Interviewer: A tryptophan in a loop is the landmark of this site on the target, a DUF1877 domain-containing protein from Oscillospiraceae.

The target sequence is MSMIGNYLLVDEETINGIKSGKIDISEFLYDTEHSDDEYLDIDKSWHAIHYILCGQTWEGELPYYNAVLGGTEINDEDVGYGPARYLTPSEVKEVYEAIKDITKDEFKSKFDYKELAENDIYPKFDSNDDADYVWSYFAEVQEIFRKASLNGKYMLIYIN

The starting minibinder, 64 residues long, is DAEREARLAEMKARYLRMKPRAVLLKARLRSGKAGEGEEAEIEAEIREFYIAMWKYHAYLDQDQ

Structure prediction before any mutation:
Amino acid sequence: MSMIGNYLLVDEETINGIKSGKIDISEFLYDTEHSDDEYLDIDKSWHAIHYILCGQTWEGELPYYNAVLGGTEINDEDVGYGPARYLTPSEVKEVYEAIKDITKDEFKSKFDYKELAENDIYPKFDSNDDADYVWSYFAEVQEIFRKASLNGKYMLIYIN
Amino acid sequence: DAEREARLAEMKARYLRMKPRAVLLKARLRSGKAGEGEEAEIEAEIREFYIAMWKYHAYLDQDQ
């Protein structure tokens, strides 16, 4: 099975509806259509992105931790690999400001497939050429955080 | 291989040992009885449980 990283931009009303139970989160995530301006699937790249940003396998310092593995659990419902977590607009802005200027060369310089394997990063990469795959998704993470920040959005983050 | 199987068993046992307390802590958060500083500590412990669970699944799925 694959563990897939996801981001979804939402309004405060949606966050409050999910917290109160007025909106079913599984129906919202999986049975509602979301545009590419609101939703990003980063495939299996989430763990490598986390490691490159934080320098640790499962831990990290804010605001970088909030880019992938952070946020506040929205409720107890399991949506794949645990509950969905959310970032407030303030937290979204902090993450964006921290990651917005990371260049392709800077990011890829931290990609070492053997080091990732030694630190048990999911999935196992075969070559440093895989840095291009991970960078392409990180560039999309930069963009979705830019859109959320500019529009004062919350971010839902989940692994499924 | 025996080393991989032993590591998988250890990782699974670790997160499963944490689960009953994580369930109790989530119930305490839902009750609204925890103070502000206590809530932060509870949330940190619940996060440790999910990290342990993610470690297990990530390691298991590498074999796939």

How do they meet?

Designer: The binder's second helix lies against that tryptophan, target Trp58, while its first helix reaches acidic target loops. All structures and binding effects here come from prediction, with no laboratory test behind them.

Interviewer: Take arginine 47 to glutamine. In the second helix, the arginine rests on target Tyr65.

Designer: Computed binding holds level, so the starting design remains the incumbent, our best so far. Glutamine hydrogen-bonds to the target's Tyr65 and Leu69 backbone, which suggests a positive charge is optional.

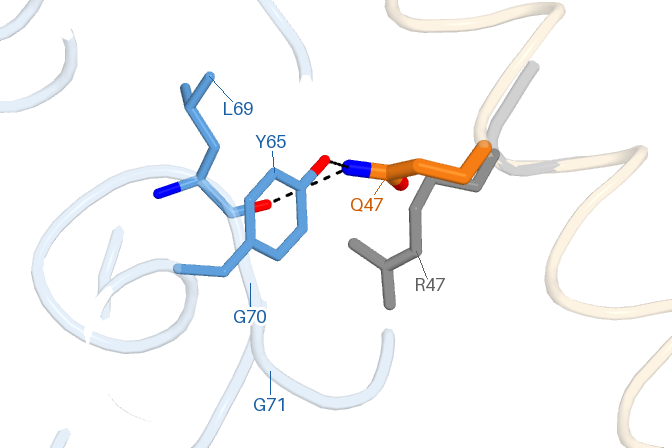
Arginine 47 to glutamine near target Tyr65 and Leu69, with the old side chain gray, the new orange and target residues blue. Dashes in these pictures mark polar contacts in a single prediction; the text counts only contacts that most of the models share.

Interviewer: And lysine 26 to histidine, in the first helix? The lysine forms salt bridges with target Glu73 and Asp76.

Designer: Computed binding goes up, and this mutant becomes the incumbent. Histidine hydrogen-bonds to Glu73 and lies against Asp76. Binder Arg47 and Asp61 also gain hydrogen bonds, so the benefit may be indirect.

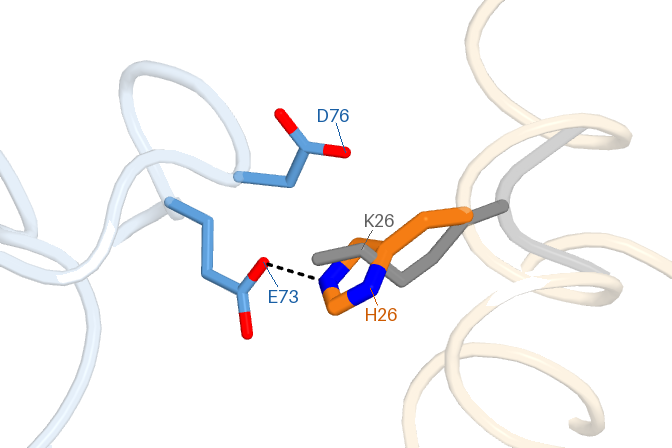
Lysine 26 to histidine beside target Glu73 and Asp76.

Interviewer: What about alanine 58 to glutamate? This second-helix alanine touches target Tyr122.

Designer: The mutant is predicted to bind far worse, with no reliable placement on the target. A longer, charged side chain probably cannot fit that snug spot.

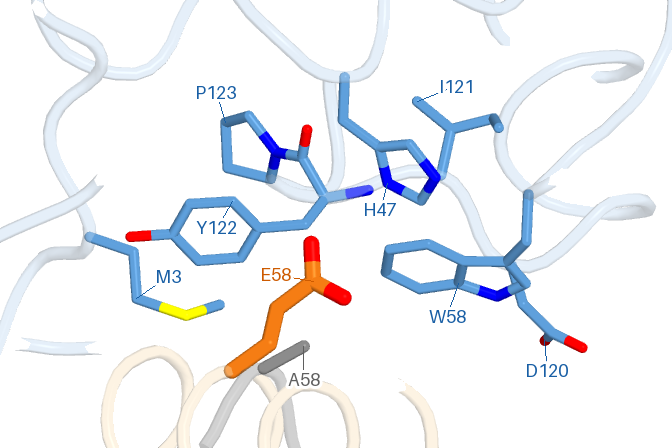
Alanine 58 to glutamate, overlaid on the earlier pose near target Trp58 and Tyr122.

Interviewer: Consider arginine 47 to glutamate, methionine 53 to tyrosine and aspartate 61 to leucine, all in the second helix. The originals contact target Tyr65 and nearby backbone, Tyr81, and Met1 and Tyr122, respectively.

Designer: Together they are expected to reduce affinity sharply. The binder docks differently, with its Glu47 against target Met1 and Tyr122, and its Tyr53 and Leu61 on target Trp58. No single mutation can be blamed.

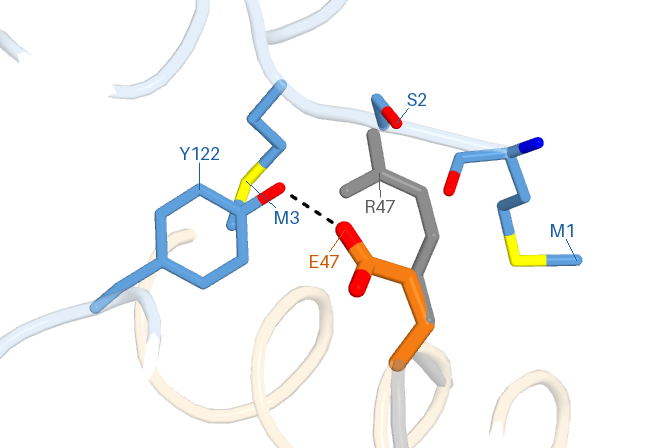
Arginine 47 to glutamate near target Met1 and Tyr122, with the old binder overlaid on the new pose.

Interviewer: How does tyrosine 50 to serine fare? That second-helix ring leans on target Gly82 and Pro83.

Designer: It is predicted to bind better and is carried forward. Serine hydrogen-bonds to target Glu73, which binder His26 and Ile46 now also touch. Removing the ring may let the helices settle against that loop.

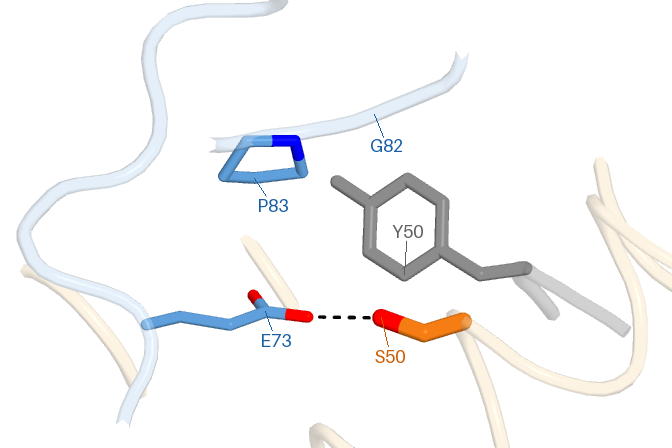
Tyrosine 50 to serine near target Glu73, Gly82 and Pro83.

Interviewer: Now arginine 47 to aspartate. The arginine currently hydrogen-bonds to the target's Tyr65 and the backbone of Leu69 and Gly71.

Designer: Computed binding goes down steeply. Those bonds vanish, and aspartate sits near target Glu73. Since neutral glutamine is tolerated, repulsion between like charges is a likely cause.

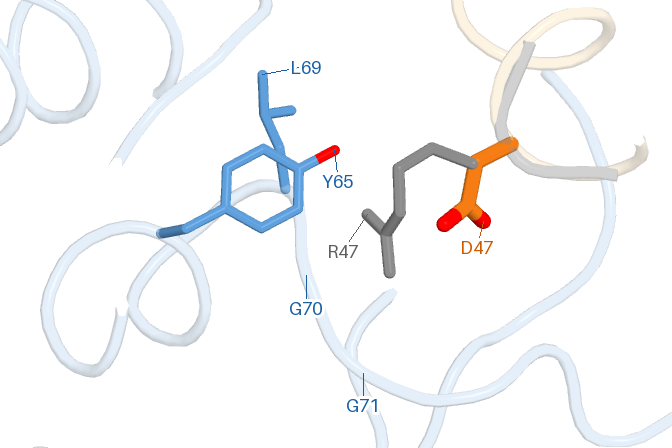
Arginine 47 to aspartate near target Tyr65, Leu69 and Gly71.

Interviewer: And aspartate 61 to tyrosine? The aspartate touches target Met1.

Designer: That is expected to enhance affinity, giving a new incumbent. The ring spans target Met1 and Tyr81, and binder Gln64 gains a hydrogen bond to the Met1 backbone. This greasy patch probably prefers a ring to a charge.

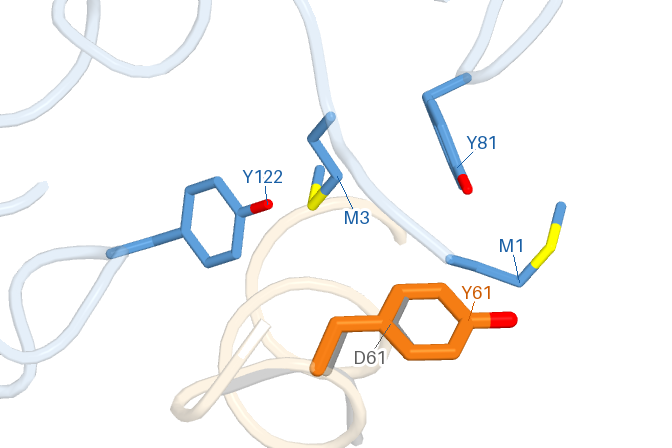
Aspartate 61 to tyrosine near target Met1 and Tyr81.

Interviewer: Suppose we change tyrosine 61 to leucine, replacing that ring on target Met1 and Tyr81.

Designer: Predicted affinity is about the same, and tyrosine stays. Leucine covers both residues plus target Met3, so nonpolar bulk seems sufficient.

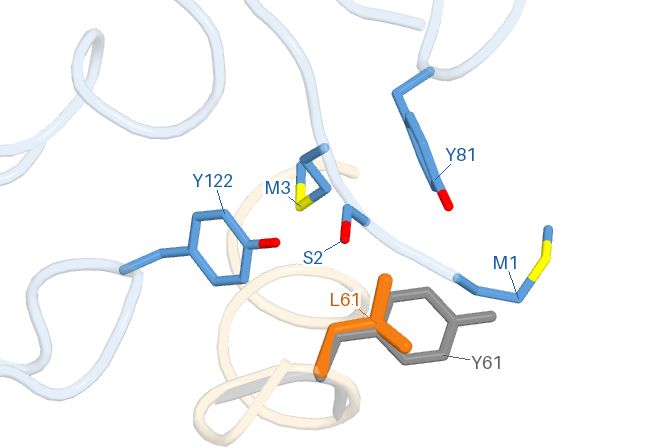
Tyrosine 61 to leucine among target Met1, Met3 and Tyr81.

Interviewer: What of glutamate 43 to serine? This second-helix glutamate only grazes target Thr72.

Designer: Computed binding hardly moves, so the incumbent stands. Serine finds no lasting partner, and the position appears peripheral.

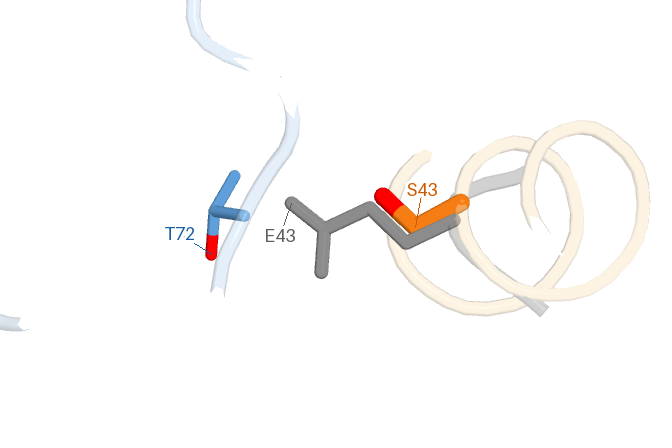
Glutamate 43 to serine near target Thr72.

Interviewer: Take isoleucine 51 to glutamate with, in the tail, aspartate 63 to glutamate and glutamine 64 to arginine. The isoleucine rests on target Trp58, the aspartate brushes Lys124, and the glutamine hydrogen-bonds with Met1, Ser2 and Lys44.

Designer: This mutant is predicted to bind much worse. Binder Glu51 still touches target Trp58 but sits near acidic Glu59. The binder's Glu63 changes little, while its Arg64 loses hold. Repulsion and a loosened tail could both contribute.

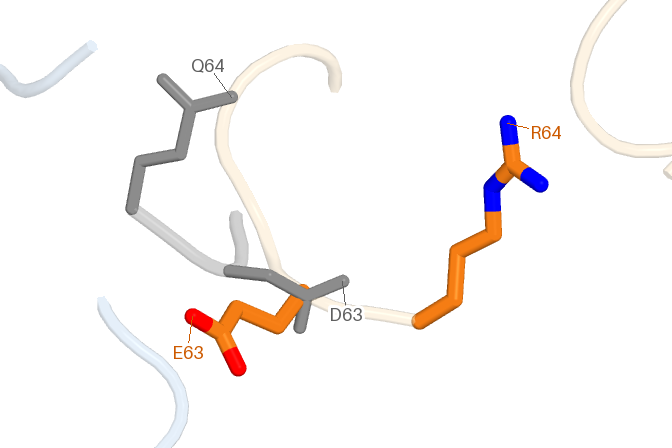
Glutamine 64 to arginine and aspartate 63 to glutamate, with the old binder overlaid on the new pose.

Interviewer: How about alanine 58 to phenylalanine? The alanine now nestles against target Trp58 and Tyr122.

Designer: Computed binding goes down a long way. The ring adds contacts with target Asp120 and Ile121, but the binder's tail loses backbone hydrogen bonds and its Arg30 loses a salt bridge. As with glutamate, bulk probably pries the surfaces apart.

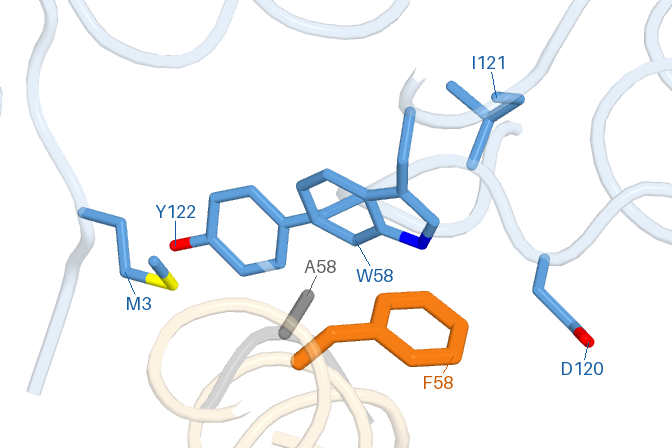
Alanine 58 to phenylalanine among target Trp58, Asp120, Ile121 and Tyr122.

Interviewer: Now combine arginine 30 to lysine, isoleucine 51 to tyrosine and lysine 55 to alanine. The first-helix arginine pairs with target Asp76, and the other two lie on target Trp58.

Designer: The combination is expected to enhance affinity, and all three are kept. Binder Tyr51 lies on target Trp58 and Glu59 and hydrogen-bonds to Glu59 and Tyr65. The binder's Ala55 still touches Trp58, while its Lys30 has no steady partner. The tyrosine is a plausible contributor, but nothing isolates it.

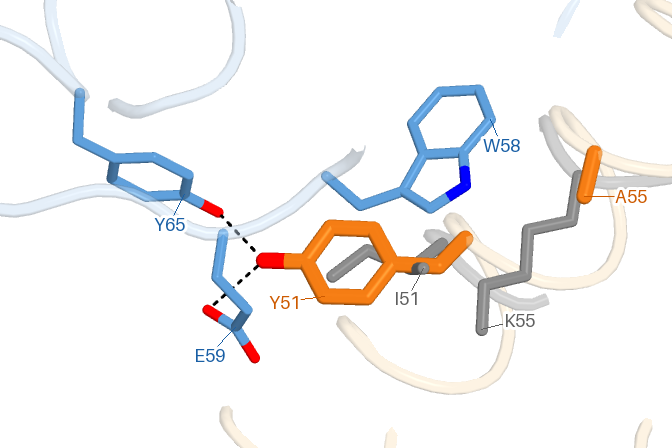
Isoleucine 51 to tyrosine and lysine 55 to alanine near target Trp58, Glu59 and Tyr65.

Interviewer: And tyrosine 61 to glutamate, where the ring covers target Met1 and Tyr81?

Designer: Expect a large reduction in affinity. Glutamate reaches the target's Met1 and Tyr122 but leaves Tyr81, and the binder's tail loses hydrogen bonds. Like aspartate, it seems too polar for this patch.

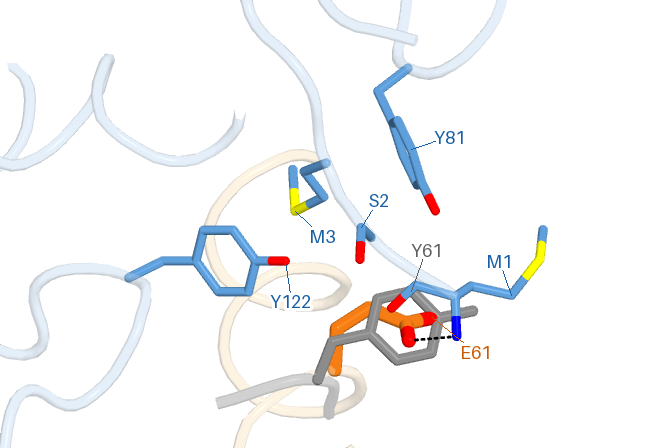
Tyrosine 61 to glutamate near target Met1, Tyr81 and Tyr122.

Interviewer: Consider arginine 7 to glutamine, histidine 57 to phenylalanine and aspartate 63 to proline. The first-helix arginine pairs with target Asp120, the second-helix histidine touches Met3 and Tyr81, and the aspartate skims Lys124.

Designer: They are predicted to bind far worse together. Phenylalanine keeps the histidine's neighbors, but the salt bridge disappears, proline has no stable contact, and the tail sheds hydrogen bonds. Each mutation's share is unclear.

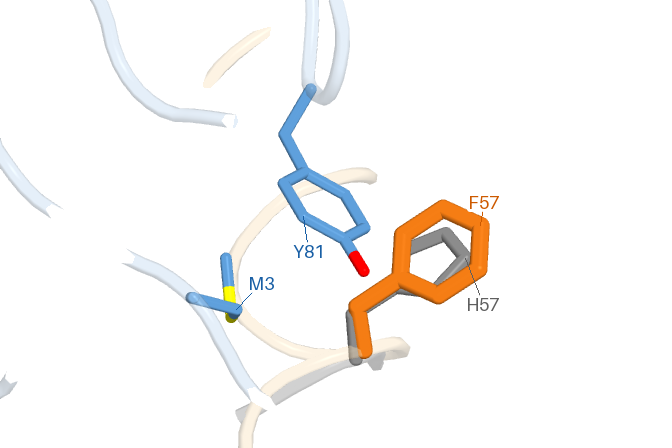
Histidine 57 to phenylalanine beside target Met3 and Tyr81.

Interviewer: What does tyrosine 61 to phenylalanine do to the ring on target Met1 and Tyr81?

Designer: Computed binding is essentially unchanged, and tyrosine remains. Both contacts persist, so the hydroxyl looks dispensable.

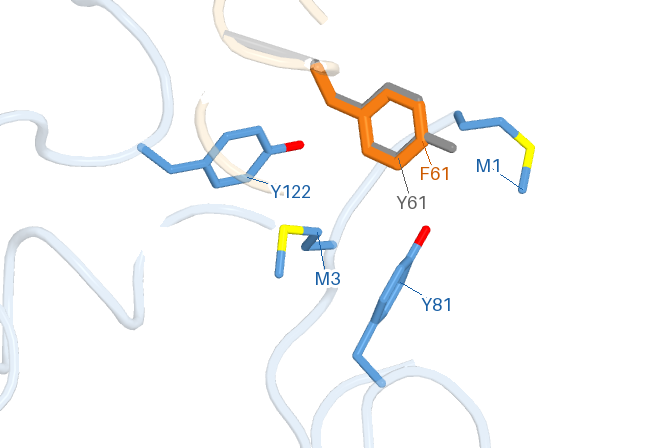
Tyrosine 61 to phenylalanine near target Met1 and Tyr81.

Interviewer: And arginine 47 to lysine? In this incumbent, the arginine only brushes target Tyr65.

Designer: It is predicted to bind about equally well, so arginine stays. Lysine forms a salt bridge with target Glu59, though such a pairing may gain little over contact with water.

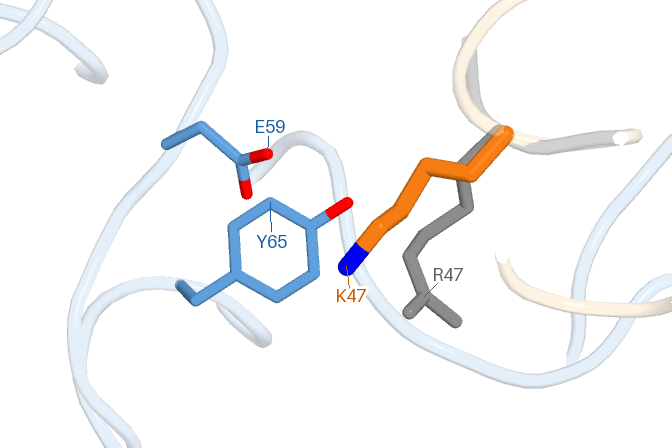
Arginine 47 to lysine near target Glu59 and Tyr65.

Interviewer: Take isoleucine 46 to valine, histidine 57 to leucine and glutamine 64 to histidine. The isoleucine grazes target Glu73, the histidine contacts Met3 and Tyr81, and the glutamine hydrogen-bonds with Met1 and Lys44.

Designer: Computed binding goes down drastically, and no dependable pose emerges. That leaves no contacts to explain the result or separate the mutations.

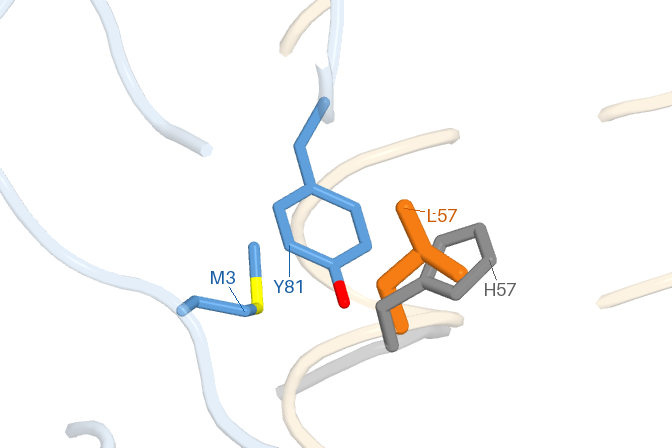
Histidine 57 to leucine near target Met3 and Tyr81.

Interviewer: What about reverting histidine 26 to lysine? The histidine hydrogen-bonds to target Glu73 and touches Asp76.

Designer: Expected affinity stays level, and histidine is retained. Lysine pairs with Glu73, while binder Lys30 picks up Asp76. Histidine's earlier advantage apparently depends on the surrounding sequence.

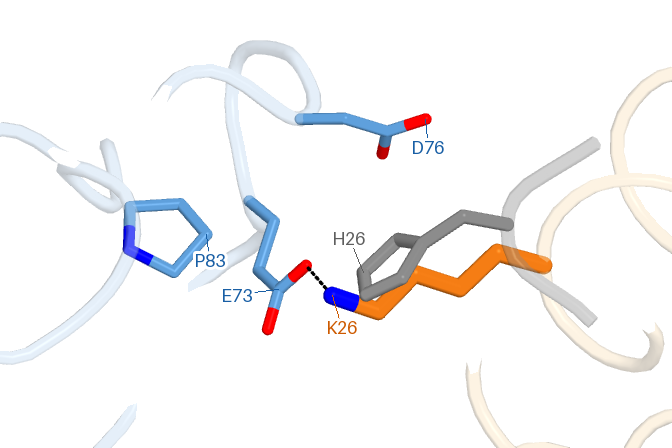
Histidine 26 to lysine beside target Glu73 and Asp76.

Interviewer: And glutamine 62 to leucine, in the tail? Its backbone hydrogen-bonds to that of target Lys124.

Designer: The mutant is predicted to bind worse. Leucine keeps that bond and adds packing against Lys124, so the contacts leave the decline unexplained.

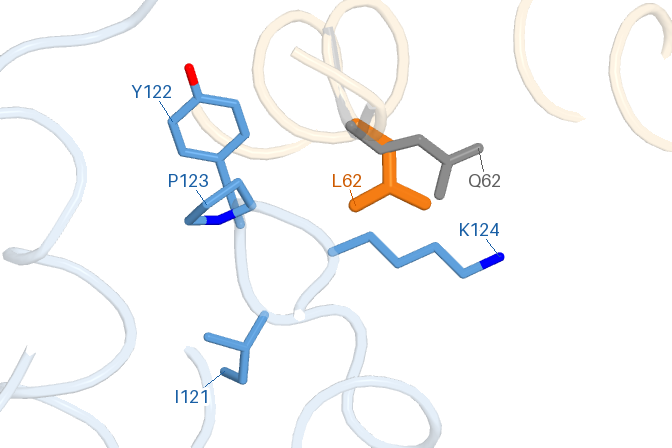
Glutamine 62 to leucine near target Pro123 and Lys124.

Interviewer: Which design comes out best overall?

Designer: The incumbent carrying binder His26, Lys30, Ser50, Tyr51, Ala55 and Tyr61. It is predicted to bind far better than the start, with a confidently modelled interface.

Its sequence is DAEREARLAEMKARYLRMKPRAVLLHARLKSGKAGEGEEAEIEAEIREFSYAMWAYHAYLYQDQ

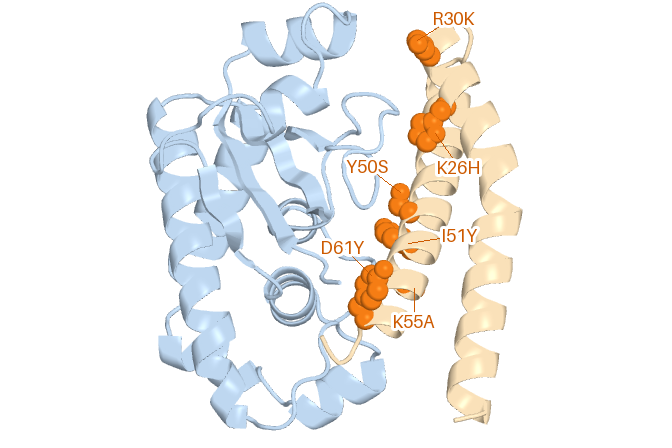
The final complex, with the target pale blue, the binder pale orange and side chains that differ from the start as orange spheres.

Interviewer: So what does this target want from a binder?

Designer: The predictions favor a helix centered on binder Trp54, never mutated here, which contacts target Met3, Trp58, Leu69, Arg85 and Ile159. Around it, they favor binder Tyr51 with Ala55 against target Trp58, a small polar serine at binder position 50, and a large, uncharged side chain at 61 over target Met1 and Tyr81. Binder position 26 takes histidine or lysine facing target Glu73, and 47 takes arginine, lysine or glutamine.

The best design also keeps binder Met53 and His57 on target Tyr81, binder Arg7 paired with target Asp120, and the tail's Gln62 and Gln64 hydrogen-bonded to the target, though only Gln62 is tested alone. The predictions argue against acidic side chains at binder positions 47 and 61, possibly also 51, and against enlarging binder Ala58, where the target seems to leave little room.